User: What surface does this nanobody cover on its target, a DUF3870 domain-containing protein?

Target: MKYPNNSILVVGQAKPSRDDAIYMTHGEFYISLVVERDSGWILDVECNTILSVTSDFVASMFVGKNLRTDLQVLEAEIRSRYFALTQKPLIACMKDAYHRYIAVTGEN

Starting nanobody: EVQLVESGGGLVQPGRSLTLSCAASGFPVSKVLIGWYRQAPGKQRELVAAITYQNIMQADSVKGRFTISRDNAKNSIYLQMNSLRPEDTALYYCAALFYRQGEVYWGQGTQVTVSS

The predicted pose of the binder on its target:
Amino acid sequence: MKYPNNSILVVGQAKPSRDDAIYMTHGEFYISLVVERDSGWILDVECNTILSVTSDFVASMFVGKNLRTDLQVLEAEIRSRYFALTQKPLIACMKDAYHRYIAVTGEN
Amino acid sequence: EVQLVESGGGLVQPGRSLTLSCAASGFPVSKVLIGWYRQAPGKQRELVAAITYQNIMQADSVKGRFTISRDNAKNSIYLQMNSLRPEDTALYYCAALFYRQGEVYWGQGTQVTVSS
């Protein structure tokens, strides 16, 4: 079985700081979110970070949050727990994914 | 080897309670997104409640009435369903999502019917 039939993929992107190692390696920072379309629940997450523990940590914060309602909570959690040059890019990626989600599911 | 076995469904009157159980084998429940989906006749399968590493997910329609819990020692999850309504009538599935694998495992489902 694959992801539930009522789930969608949204991908947010942002440019990290030019001094960030991820910019030198990847150029842009991406977050892929598997989201239940109608409810906004985040079911799975992956970022294009260099180290998998970083992507796993991000996933642990995001999975089980609701993209419709939890942006402020997620931003606060990122600012308090995610200490890297990609902190601002991650927040920007999250907001970009949110805007794409709203565009795909219509006006909220 | 991955198995999810639901139990606890049945016929109940409106306003009553039921507890659903899901016993998992082949993986630790603490390492997956695991929870409950339901499907009413003619409707799409929908998330009811789930537990992740740090978060609990819960549909708005059941907020305040249903409580999900996880017992890692018994490798099981539970759904306490209080104040049941006829619209809660559905086949309830235990489901586990293994992160990054894009795979969800489903139990066979347990029927909950809320009727006078």

Expert: It covers the target's strand residues from W41 to E46, a helix face including S55, D56 and S60, the loop from V63 to K65, and the N-terminus. Numbering is sequential along each chain, with no antibody scheme. All structures and outcomes here are computed, with no binding measurements behind them.

User: In the binder's CDR2, T52 rests against target V63 and hydrogen-bonds to its backbone. Is T52V likely to gain or lose affinity?

Expert: It is predicted to gain, and the change is carried forward. Valine keeps the V63 packing without the hydrogen bond. Binder Y99 and R100 now reach target A59, while binder Q54 loses hydrogen bonds to target S60 and E77, and binder N55 loses its bond to K65. A small nonpolar group probably suits V63 better than a hydroxyl does.

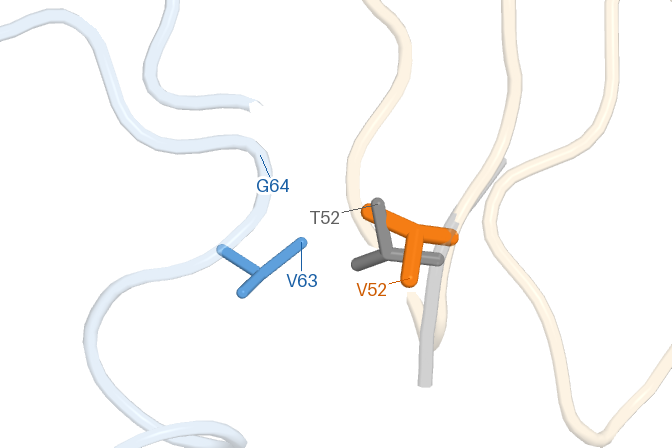
T52V is shown with target V63 and G64, the old side chain in gray, the new in orange and target residues in blue. The close-ups each come from a single predicted structure, whose polar contacts are dashed; some don't hold up in repeat predictions, and the text doesn't count them.

User: In CDR3, L97 lies against target Y3, L43 and D44. Does L97G outperform the best design so far?

Expert: No, it is predicted to underperform badly, and no reliable binding arrangement emerges. Glycine probably leaves a gap in the packing and loosens the loop.

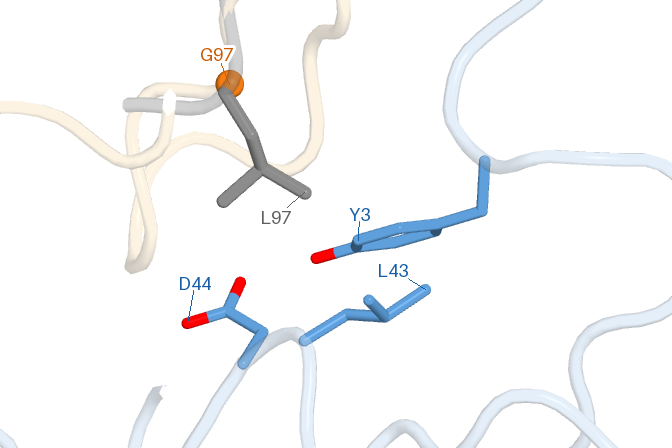
L97G is shown with target Y3, L43 and D44.

User: Binder V52 contacts target V63. Does V52R favour binding or disfavour it?

Expert: It strongly disfavours predicted binding. The nanobody cannot be placed with confidence, perhaps because a long, charged side chain fits poorly against this nonpolar spot.

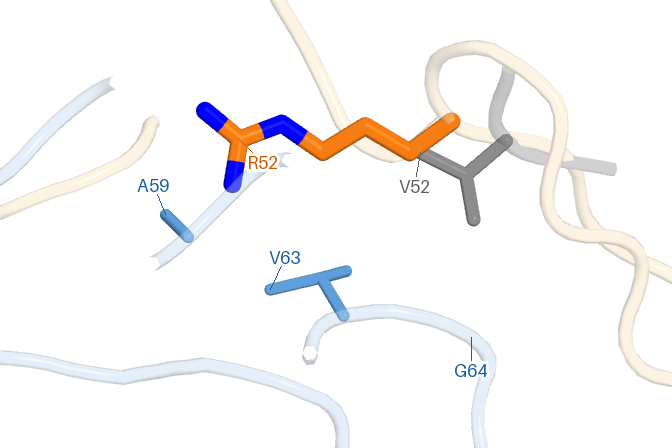
V52R is shown with target A59, V63 and G64.

User: M57, in CDR2, sits against target W41 and G64. Is M57F likely to gain or lose affinity?

Expert: A large loss is predicted, with no dependable complex to inspect. A rigid ring may be unable to settle where flexible methionine does.

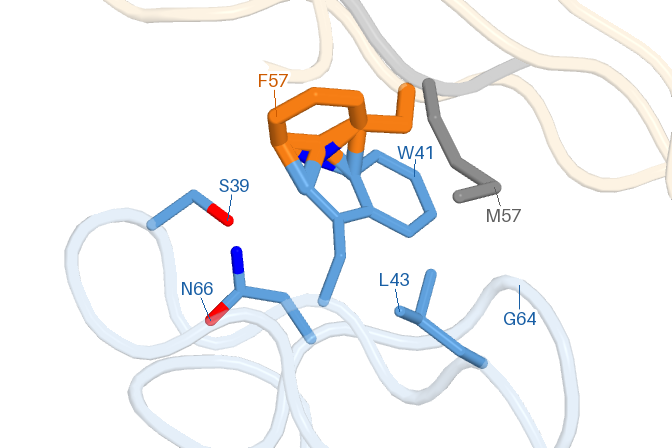
M57F is shown with target S39, W41, L43, G64 and N66.

User: Does M57W, at that same contact with target W41 and G64, beat the best design so far?

Expert: No, it is expected to fall far short. Its placement is uncertain, and the still larger ring plausibly crowds the site.

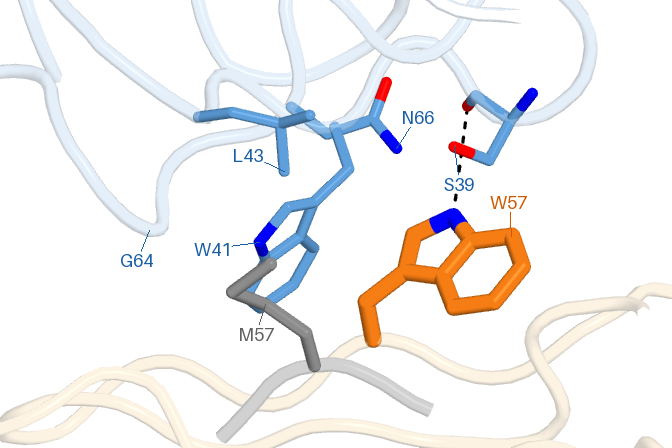
M57W is shown with target S39, W41, L43, G64 and N66.

User: The binder's neighbouring I56 only grazes target W41. Does I56Q help or hinder binding?

Expert: It greatly hinders binding in the prediction, leaving no trustworthy pose. So slight a contact does not explain this, though isoleucine may support the shape of CDR2.

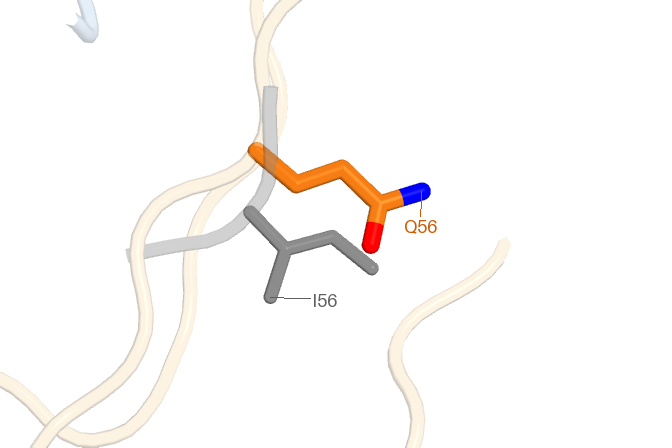
I56Q is shown with no target residue near enough to draw.

User: In the best design so far, CDR3's E103 just brushes target K2. Would E103I gain or lose affinity?

Expert: Likely neither: predicted affinity holds, and glutamate stays. Isoleucine skims target M1, and binder R100 loses its packing against target D56. This position seems peripheral.

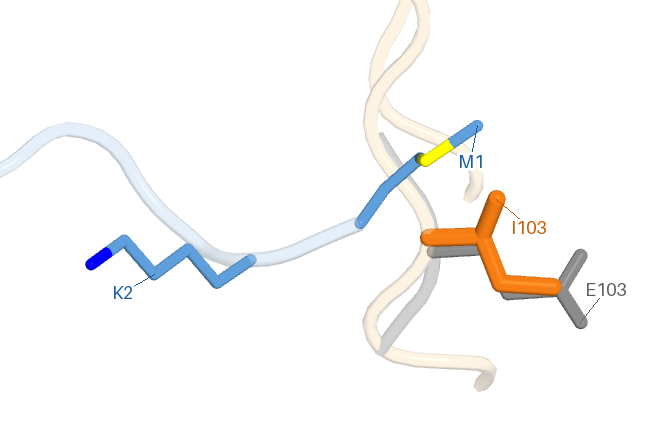
E103I is shown with target M1 and K2.

User: Does V52W, replacing the valine against target V63, outperform the best design so far?

Expert: No, its computed binding is far worse, with no convincing pose. Together with arginine, this suggests that position 52 has room only for a compact side chain.

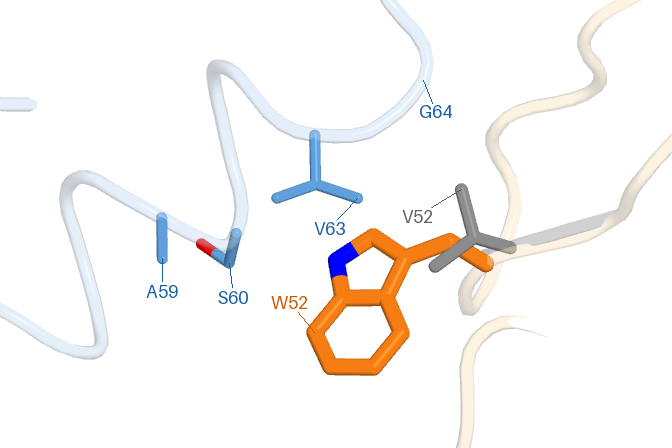
V52W is shown with target A59, S60, V63 and G64.

User: M57E replaces the methionine on target W41 and G64 with an acid. Does that favour binding?

Expert: It heavily disfavours modelled binding, and the new contacts cannot be trusted. Burying a charge beside the tryptophan ring would probably be costly.

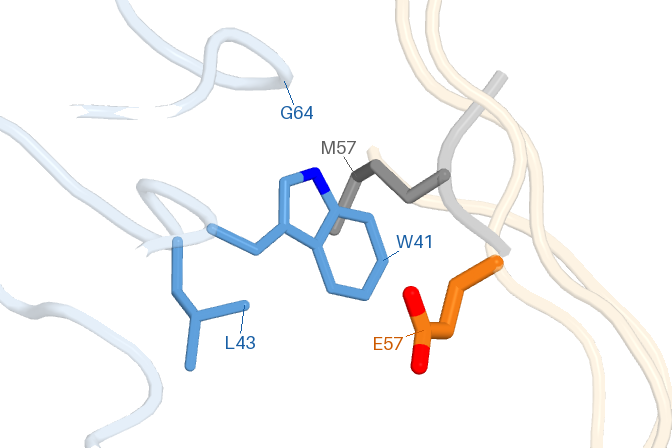
M57E is shown with target W41, L43 and G64.

User: Binder L97 touches target Y3, L43 and D44. Is L97I likely to gain or lose affinity?

Expert: A large gain is predicted, so it joins T52V in the best design so far. Isoleucine packs against L43 alone, and binder Y53 picks up target A59. The contacts hardly explain the size of the gain. Branching nearer the backbone may improve the fit or steady the start of CDR3.

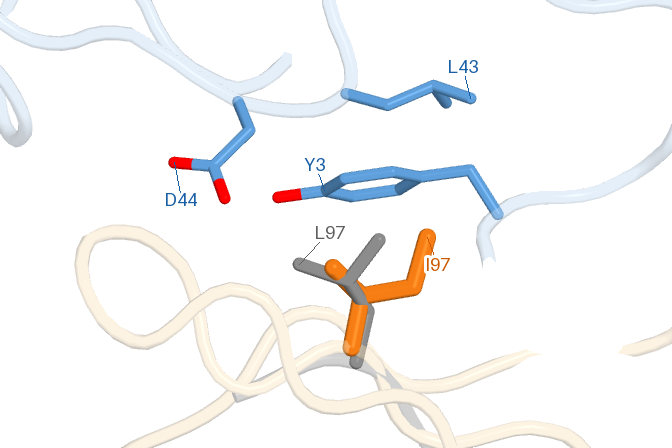
L97I is shown with target Y3, L43 and D44.

User: In CDR2, N55 hydrogen-bonds to the backbone of target V63 and leans on G64. Does N55W outperform the best design so far?

Expert: No, it is predicted to do much worse. Tryptophan trades those contacts for packing against target K65, and binder Y53 loses target A59. Its bulk may keep it from nestling against the loop.

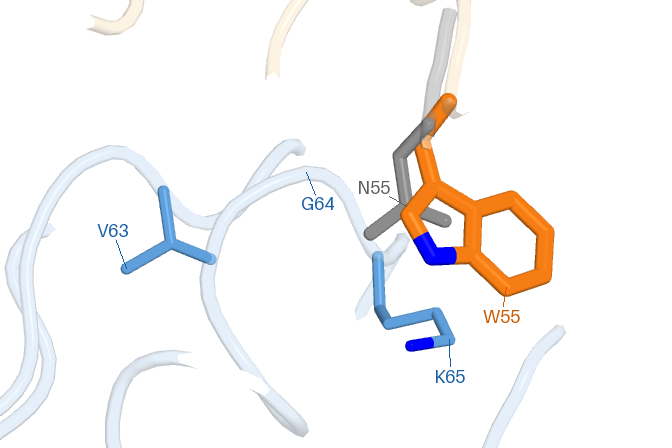
N55W is shown with target V63, G64 and K65.

User: Does N55L, replacing the same asparagine beside target V63 and G64, favour or disfavour binding?

Expert: Neither, the prediction suggests, so asparagine stays. Leucine keeps the G64 contact without the hydrogen bond, which implies that size matters more here than polarity.

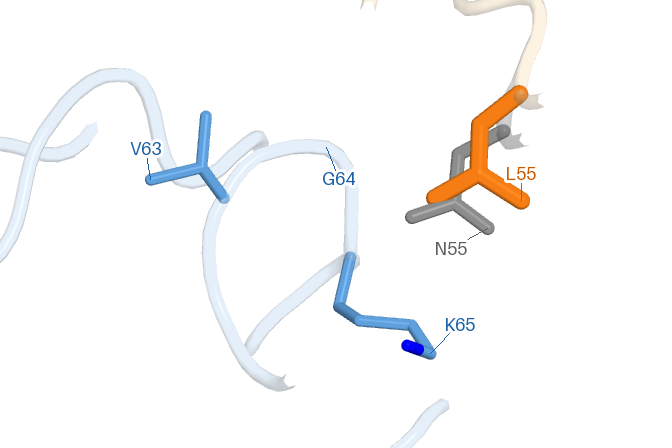
N55L is shown with target V63, G64 and K65.

User: F98, in CDR3, makes only marginal contact with target D44. Should F98I gain or lose affinity?

Expert: It is expected to lose a great deal, and no credible complex forms. Direct contacts do not account for that, but the ring might brace CDR3 internally.

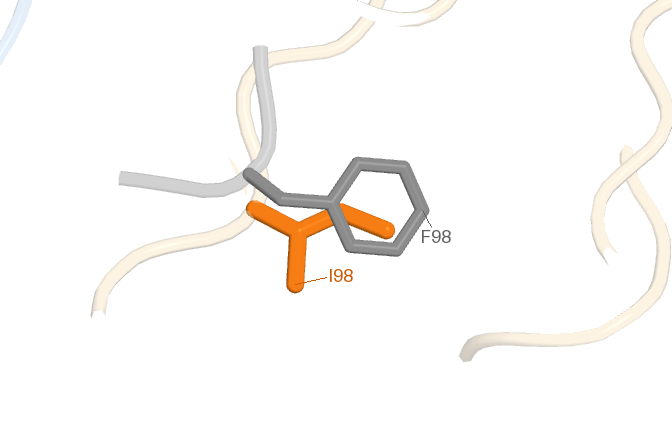
F98I is shown with no target residue close enough to include.

User: CDR3's R100 forms salt bridges with target E46 and D56, lies along S55, D56 and A59, and hydrogen-bonds through its backbone to D44. Does R100Q outperform the best design so far?

Expert: No, they are predicted to perform alike, and arginine stays. Glutamine retains the D44 bond and A59 contact and adds a hydrogen bond to the backbone of target V45. The salt bridges appear dispensable, or the new bond may offset their loss.

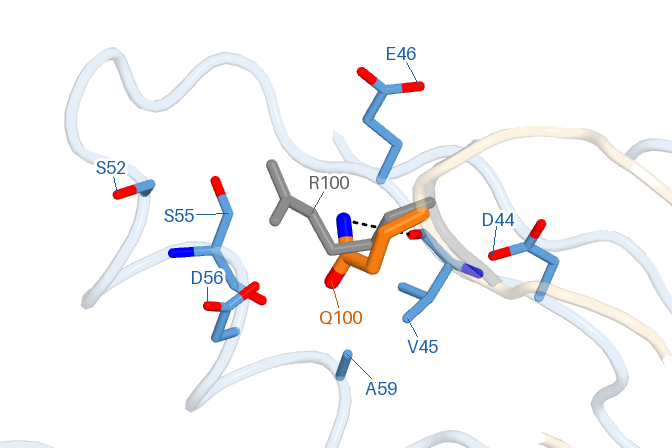
R100Q is shown with target D44, V45, E46, S52, S55, D56 and A59.

User: M57A shortens the side chain that meets target W41 and G64. Does it favour binding?

Expert: It sharply disfavours computed binding, and the nanobody's position becomes uncertain. Alanine is probably too short to cover W41, so avoiding bulk and charge seems insufficient here.

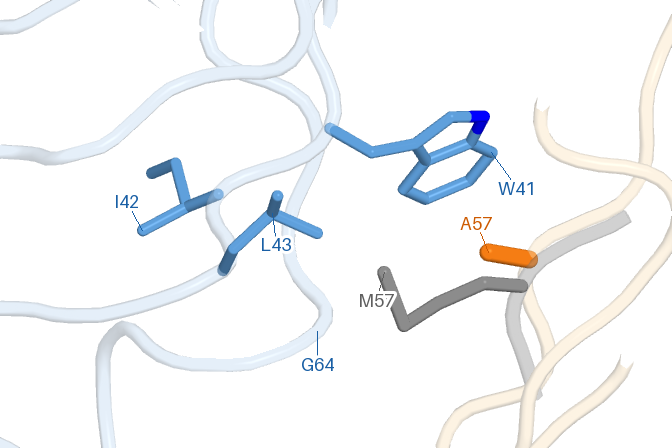
M57A is shown with target W41, I42, L43 and G64.

User: Y53, in CDR2, rests on A59 and S60 of the target's helix. Is Y53L likely to gain or lose affinity?

Expert: It is predicted to gain, and it is kept alongside T52V and L97I. Leucine touches only S60, so added contacts are not the explanation. A smaller aliphatic group may sit more comfortably against the helix.

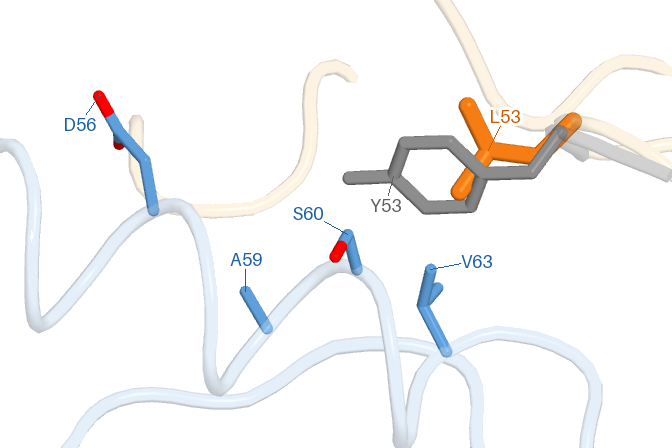
Y53L is shown with target D56, A59, S60 and V63.

User: CDR3's Y99 spans target D44 and V63. Does Y99L outperform the best design so far?

Expert: No, this candidate is predicted to underperform. Leucine keeps D44 but misses V63. Binder I97 exchanges target L43 for Y3 and P4, and binder G102 forms a backbone hydrogen bond with Y3. Binder L47 and R100 also lose their packing on target W41 and S55, respectively. Without the ring, CDR3 seems to shift toward the target's N-terminus.

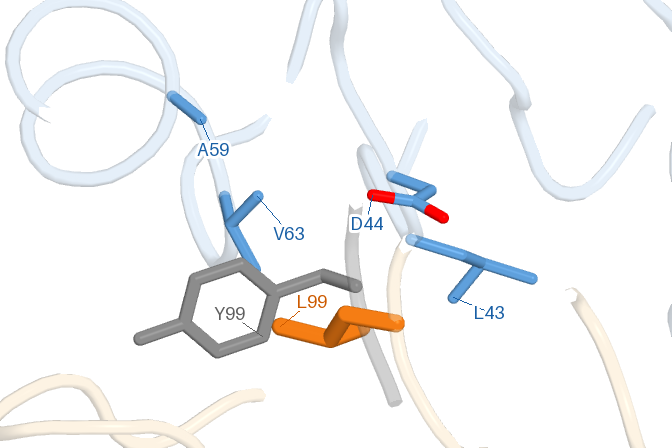
Y99L is shown with target L43, D44, A59 and V63.

User: With I97 and L53 now in the binder, M57 still meets target W41 and G64. Does M57F favour binding in this setting?

Expert: It again strongly disfavours predicted binding. Phenylalanine touches target S39 and W41 but loses G64. Binder L47 swaps its backbone hydrogen bond to target E36 for packing, and binder W106 loses its bond to the backbone of target K2. The ring may push the framework out of position.

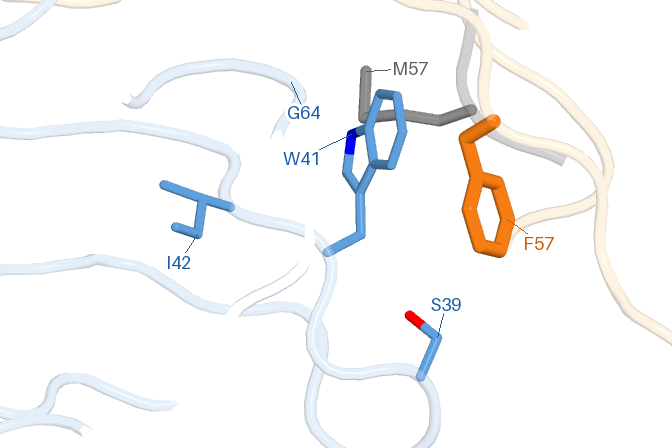
M57F is shown with target S39, W41, I42 and G64.

User: Would Y99R, replacing the tyrosine on target D44 and V63, gain or lose affinity?

Expert: It is predicted to lose. Arginine packs against D44 without a salt bridge and gives up V63. Binder I97 again moves from target L43 to Y3 and P4, and the backbone of binder Q101 bonds to target K2. Binder L47 leaves target W41, and R100 loses its salt bridge to target E46. The resemblance to leucine suggests that tyrosine's reach to V63 keeps the interface aligned.

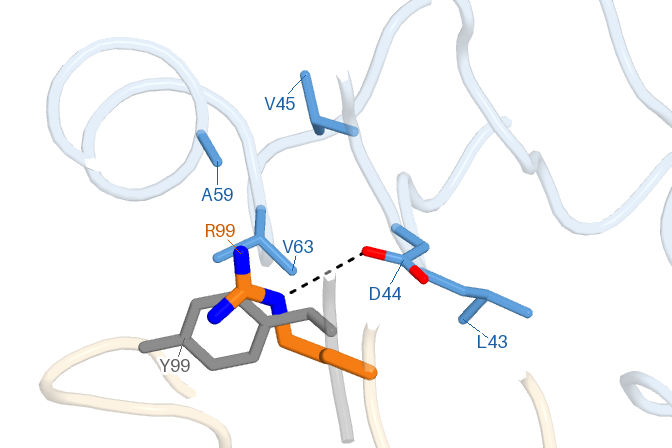
Y99R is shown with target L43, D44, V45, A59 and V63.

User: Which candidate is best overall?

Expert: The one carrying T52V, Y53L and L97I, which is predicted to bind far better than the start and has a confidently modelled interface.

Its sequence: EVQLVESGGGLVQPGRSLTLSCAASGFPVSKVLIGWYRQAPGKQRELVAAIVLQNIMQADSVKGRFTISRDNAKNSIYLQMNSLRPEDTALYYCAAIFYRQGEVYWGQGTQVTVSS

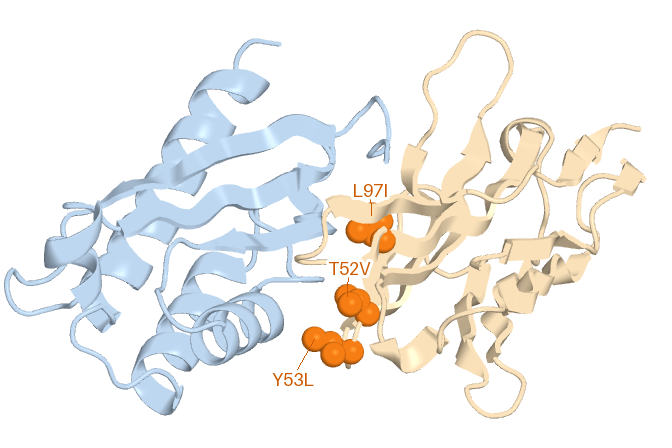
The whole final complex is shown with the target pale blue, the binder pale orange and the side chains changed from the start as orange spheres.

User: What does this target want from a binder?

Expert: The predictions favour closely fitted, mostly nonpolar side chains over its W41, L43 and V63. On the binder, that means compact valine at 52 against V63, isoleucine at 97 against L43, flexible methionine at 57 across W41 and G64, and tyrosine at 99 linking D44 and V63. Leucine at 53 suits the helix at S60. Framework residues Y37, R45, L47 and W106 add contacts, though no candidate tests them.

There is more latitude at binder positions 55, 100 and 103, where leucine, glutamine and isoleucine, respectively, leave predicted binding about level. The predictions argue against bulk at 52 or 55, glycine at 97, leucine or arginine at 99, and rings, an acid or truncation at 57. They also favour keeping the binder's I56 and F98, which seem to matter despite scarcely meeting the target.